# Antibody Fv variants against a PadR domain protein

The target is transcription regulator PadR N-terminal domain-containing protein.

Target sequence: MNTDNAKSQMRKGMLEYCVLLLLSRQASYATDIIAQLKEAELIVVEGTLYPLLSRLKKDGLLSYQWQESTQGPPRKYYELTEDGRTALQELNSAWAQLTRTVDLLKQNQV

Starting Fv, numbered sequentially along each of its heavy (HC) and light (LC) chains: VH: EVQLVQSGAEVKKPGSSVKVSCKASGYTFTSYDMSWVRQAPGQGLEWMGEIFPEDDESYYAQKFQGRVTITADESTSTAYMELSSLRSEDTAVYYCARDGDDGIAAAYWGQGTLVTVSS VL: NFMLTQPHSVSESPGKTVTISCTRSSGSFGYGSVQWYQQRPGSAPTTVIYRIDKRLSGVPDRFSGSIDSSSNSASLTISGLKTEDEADYYCQSFDYSTLHEVFGGGTKLTVL

All structures and changes in binding here are computed predictions, not measurements.

## 1. HC Tyr59→Met + LC Arg51→Val

In the starting design, our first lead, HC Tyr59 in CDR-H2 rests on target Thr48 and Pro51, while LC Arg51 in CDR-L2 grazes target Asp59. In this mutant, predicted target binding is diminished. No reliable pose emerges, so the cost could come from losing the ring, the positive charge or both.

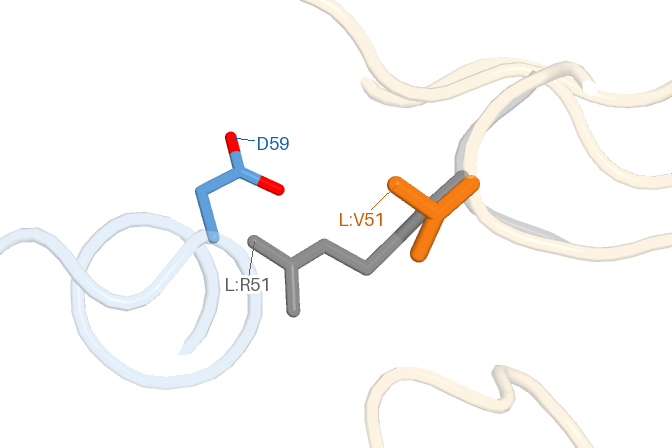
LC Arg51→Val near target Asp59, overlaid on the earlier pose, with the old side chain gray, the new one orange and the target blue. In every panel, a dashed line is a polar contact in that particular model; only those that persist from model to model count as bonds in the text.

## 2. HC Glu54→Trp + LC Phe94→Asp

HC Glu54 in CDR-H2 touches target Trp66 and Lys76, and LC Phe94 in CDR-L3 lies against target Arg55. When you put both mutations into the binder, predicted affinity falls. The modelled complex is too uncertain to show new contacts, and neither mutation can be blamed alone.

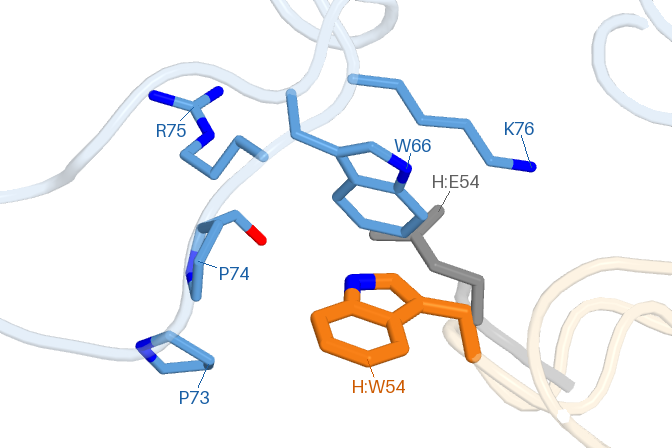
HC Glu54→Trp, overlaid on the earlier pose, beside target Trp66 and Pro73 through Lys76.

## 3. LC Phe94→Thr

Here only LC Phe94 changes, giving up the ring that meets Arg55 on a target helix. The variant is expected to lose affinity. Its placement is uncertain, but a short, branched threonine plausibly cannot cover the long arginine side chain.

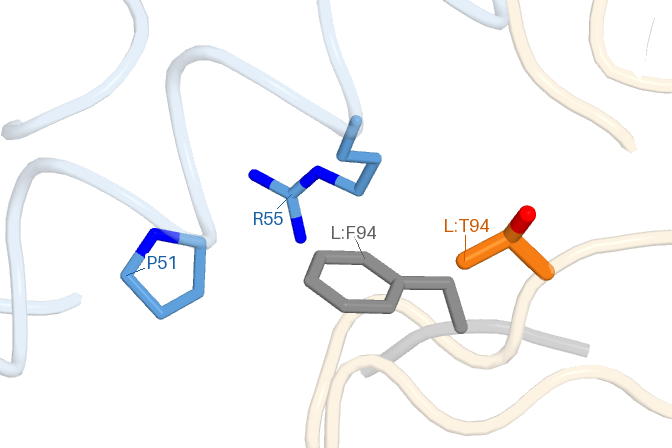
LC Phe94→Thr with target Pro51 and Arg55.

## 4. LC Phe94→Asp + LC Glu101→Arg

Both CDR-L3 residues engage target Arg55, LC Phe94 by packing and LC Glu101 through a salt bridge. Predicted binding is diminished in this mutant, and the starting design remains the current lead. There is no dependable pose to read, though reduced packing and repulsion between arginines are both possible causes.

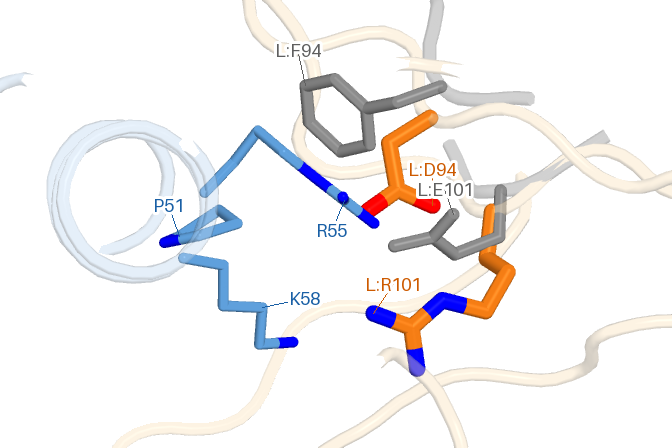
LC Phe94→Asp + LC Glu101→Arg, overlaid on the earlier pose, with target Pro51, Arg55 and Lys58.

## 5. HC Asp55→Glu

HC Asp55 in CDR-H2 sits against target Tyr50. When you lengthen it to glutamate, predicted affinity rises sharply, and the variant becomes the current lead.

HC Glu55 keeps the contact with target Tyr50 and adds a salt bridge to Lys76 on a target strand. Elsewhere, LC Arg51 settles against target Asp59. Aspartate and glutamate carry the same charge, so the gain probably comes from the reach of one extra methylene. That need not mean the salt bridge itself is responsible.

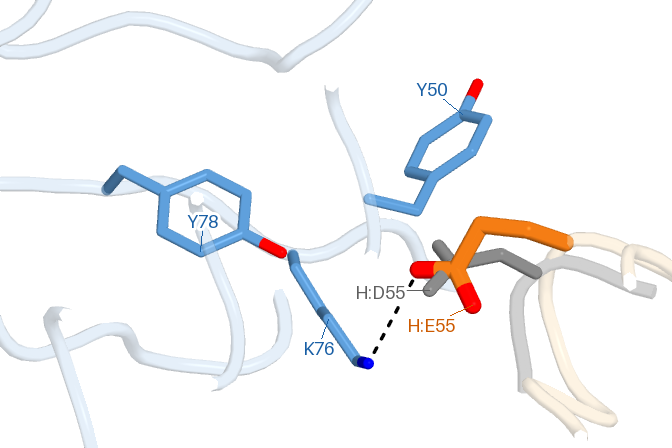
HC Asp55→Glu with target Tyr50, Lys76 and Tyr78.

## 6. LC Tyr31→Arg + LC Phe94→Glu

LC Tyr31 in CDR-L1 covers target Leu61, Thr86, Ala87 and Glu90, hydrogen-bonding to the last; LC Phe94 still meets target Arg55. This variant is predicted to lose much of the current lead's affinity. It cannot be placed with confidence. Exchanging two aromatic rings for charged groups may sacrifice packing and make the surface costlier to bury, but the two effects are not separated.

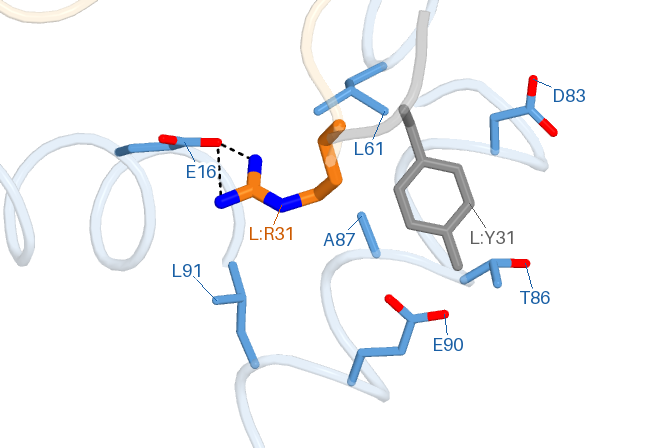
LC Tyr31→Arg with target residues including Leu61, Thr86, Ala87 and Glu90.

## 7. HC Asp102→Tyr

HC Asp102 in CDR-H3 has no lasting contact with the target. With tyrosine there, predicted binding is diminished. The new ring also finds no steady partner, although the backbone of HC Ser31 gains a hydrogen bond to target Tyr64. The contacts do not explain the loss.

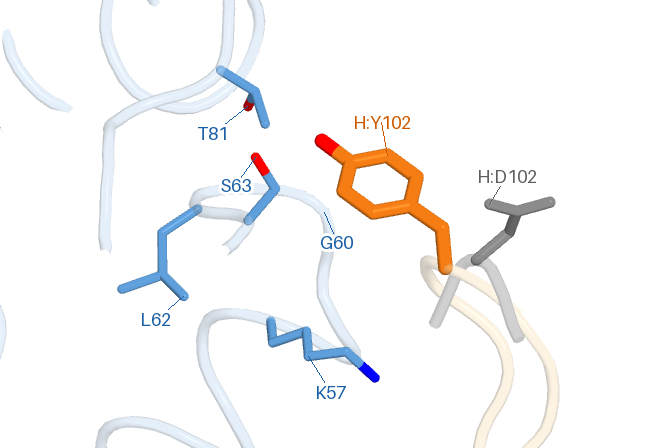
HC Asp102→Tyr with target Lys57, Gly60, Leu62, Ser63 and Thr81.

## 8. HC Asp33→Tyr + LC Arg51→Lys

HC Asp33 in CDR-H1 hydrogen-bonds to target Ser54. LC Arg51 touches target Asp59 and hydrogen-bonds to the backbone of target Lys58. When you introduce this pair, predicted affinity falls steeply. The bound geometry is unresolved: tyrosine may crowd the helix, lysine may fail to reproduce arginine's hydrogen bonding, or both.

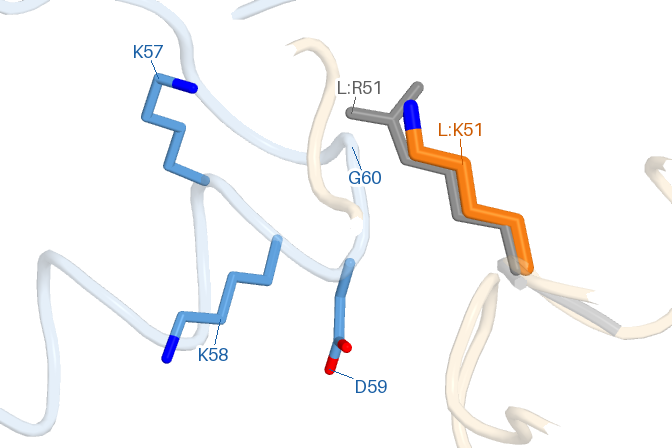
LC Arg51→Lys, overlaid on the earlier pose, with target Lys57 through Gly60.

## 9. LC Tyr96→Trp

LC Tyr96 in CDR-L3 nestles among target Glu16, Leu52, Arg55 and Leu56 and hydrogen-bonds to target Asp59. The tryptophan variant is expected to lose a great deal of affinity.

Tryptophan touches the same four residues but lacks the bond to target Asp59. HC Asp33 also loses its bond to target Ser54, and LC Leu99 leaves target Leu52, while LC Glu101 gains a salt bridge to target Lys58. The site likely suits tyrosine's hydroxyl and size, with the larger indole disturbing its neighbours.

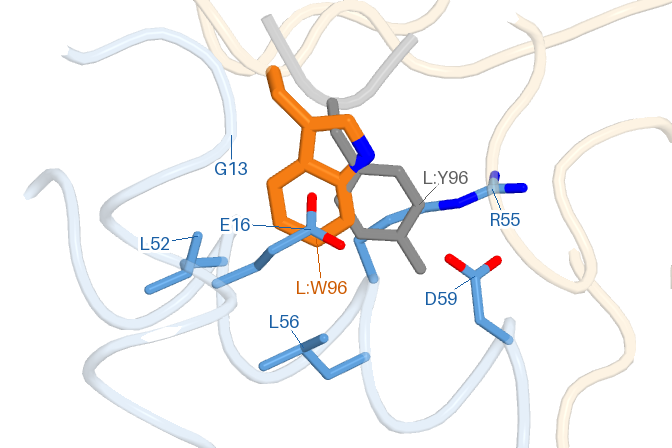
LC Tyr96→Trp among target Glu16, Leu52, Arg55, Leu56 and Asp59.

## 10. HC Glu55→Gln

HC Glu55 leans on target Tyr50 and pairs with target Lys76; glutamine has similar length without the charge. Predicted binding is roughly preserved in this mutant, and the current lead keeps glutamate.

The contact with target Tyr50 survives and the salt bridge disappears. HC Glu54 now touches target Lys76 and hydrogen-bonds to its backbone, and HC Ser31 meets target Trp66. Length therefore seems more important than charge at HC position 55, although these new contacts may compensate.

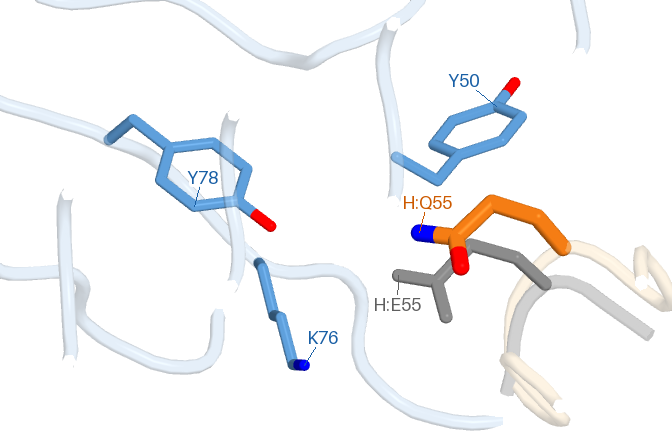
HC Glu55→Gln with target Tyr50, Lys76 and Tyr78.

## 11. HC Tyr59→Thr + LC Tyr96→Trp

HC Tyr59 lies on target Pro51, and LC Tyr96 occupies its site around target Leu52 and Leu56, bonded to target Asp59. When you make both mutations, predicted affinity drops far below the current lead's. No trustworthy pose results. LC Tyr96→Trp was very costly alone, so this trial says little about threonine.

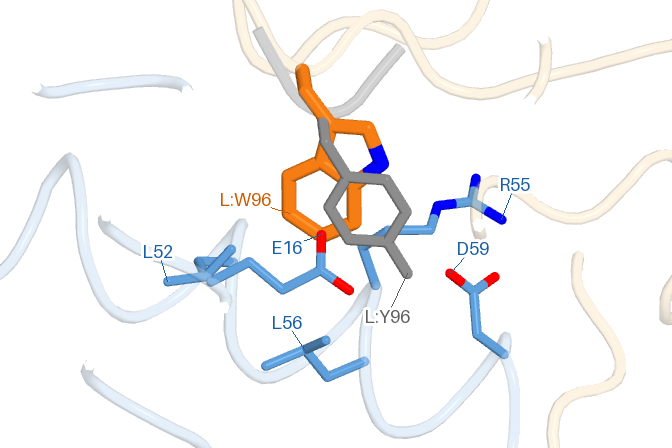
LC Tyr96→Trp with target Glu16, Leu52, Arg55, Leu56 and Asp59.

## 12. HC Glu54→His + HC Ala105→Pro

HC Glu54 contacts target Trp66, while HC Ala105 in CDR-H3 only brushes target Arg55 and Lys58. The variant is predicted to gain affinity, and both mutations join the current lead.

HC His54 fits against target Trp66 and Pro73 and hydrogen-bonds to the backbone of target Pro74. HC Pro105 and LC Phe94 now press on target Lys58, and LC Ser33 on target Asp59. Target Arg55 trades a salt bridge with LC Glu101 for one with HC Glu50. HC Asp33 loses its bond to target Ser54, and HC Asp99 its packing against target Lys58. Histidine's polar ring may suit the target loop, and proline may add packing or stiffen CDR-H3, but neither can take the credit alone.

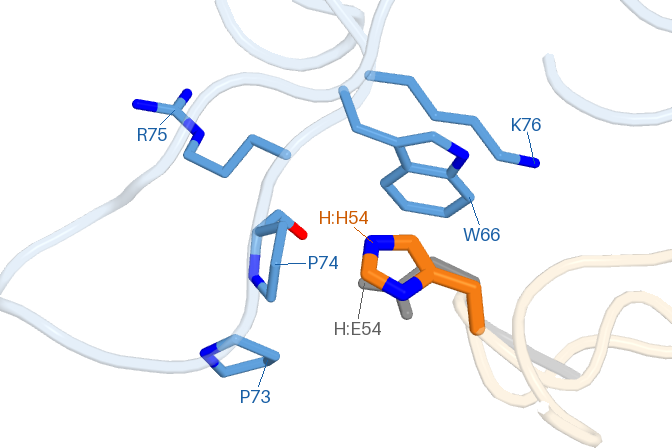
HC Glu54→His with target Trp66 and Pro73 through Lys76.

## 13. LC Gly30→Arg

LC Gly30 in CDR-L1 has no side chain and no consistent target contact. In the arginine mutant, predicted binding is enhanced, making it the current lead.

LC Arg30 forms a salt bridge with Glu16 on a target helix. HC Asp99 regains its packing against target Lys58, and LC Tyr31 meets target Asp59. LC Ser33 gives up packing and a backbone hydrogen bond with that aspartate, and LC Arg51 loses a bond to the backbone of target Lys57. The likely benefit is a long, positive side chain reaching an acid that glycine could not.

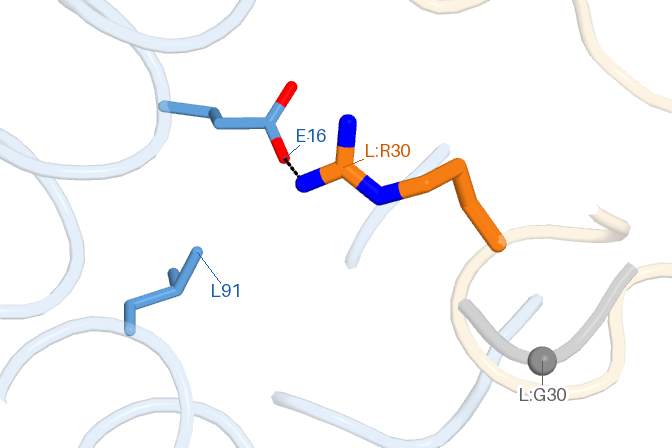
LC Gly30→Arg with target Glu16 and Leu91, the old binder overlaid on the new pose.

## 14. LC Phe94→Gln

LC Phe94 now spans target Arg55, Lys58 and Asp59. The glutamine variant is expected to keep about the same affinity, so phenylalanine stays.

Glutamine lies along target Arg55 and Lys58 and hydrogen-bonds to target Asp59 and the Arg55 backbone. LC Ser33 and LC Arg51 recover the hydrogen bonds lost in trial 13, and LC Glu101 touches target Arg55, while HC Asp99 stops packing against target Lys58. In this background a ring appears dispensable, perhaps because a long, neutral side chain can replace some packing with hydrogen bonds.

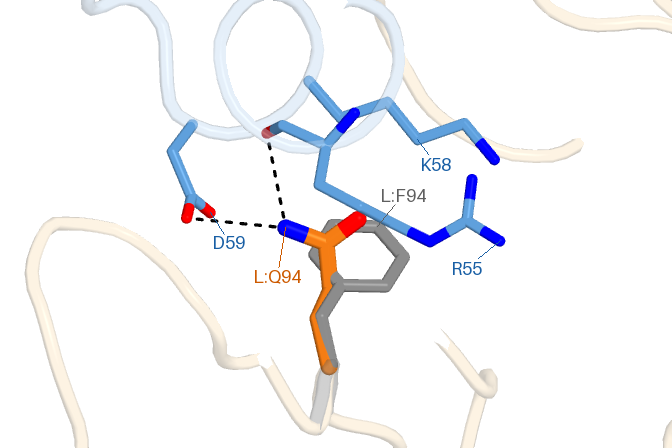
LC Phe94→Gln with target Arg55, Lys58 and Asp59.

## What this target wants from a binder

The best design carries HC Glu54→His + HC Asp55→Glu + HC Ala105→Pro + LC Gly30→Arg. It has a confidently modelled interface and is predicted to bind far better than the start.

Final sequence: VH: EVQLVQSGAEVKKPGSSVKVSCKASGYTFTSYDMSWVRQAPGQGLEWMGEIFPHEDESYYAQKFQGRVTITADESTSTAYMELSSLRSEDTAVYYCARDGDDGIPAAYWGQGTLVTVSS VL: NFMLTQPHSVSESPGKTVTISCTRSSGSFRYGSVQWYQQRPGSAPTTVIYRIDKRLSGVPDRFSGSIDSSSNSASLTISGLKTEDEADYYCQSFDYSTLHEVFGGGTKLTVL

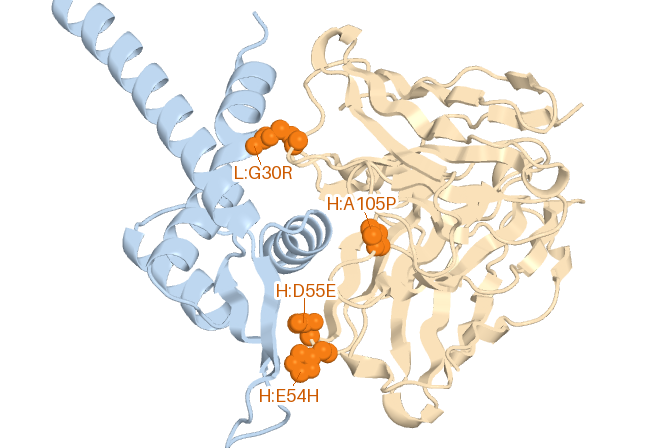
The final complex, with the target pale blue, the binder pale orange and side chains that differ from the start as orange spheres.

The predictions favor covering the target helix from Tyr50 to Asp59 with aromatic rings and complementary charges. HC Phe52, HC Tyr59, LC Tyr96 and LC Leu99 supply packing, alongside a sizeable neutral residue, phenylalanine or glutamine, at LC position 94. HC Glu50 pairs with target Arg55, and HC Asp99 and LC Glu101 with target Lys58, whose backbone accepts a hydrogen bond from LC Arg51.

Around this core, they favor reach: glutamate or glutamine at HC position 55 and arginine at LC position 30. HC His54 and HC Pro105 are supported as a pair.

They argue against tryptophan at LC position 96, threonine at LC position 94 and tyrosine at HC position 102. Acids at LC position 94 and the replacements tried for HC Asp33, HC Tyr59, LC Tyr31, LC Arg51 and LC Glu101 also deserve caution, as does tryptophan at HC position 54, though each appears only in combination with another mutation.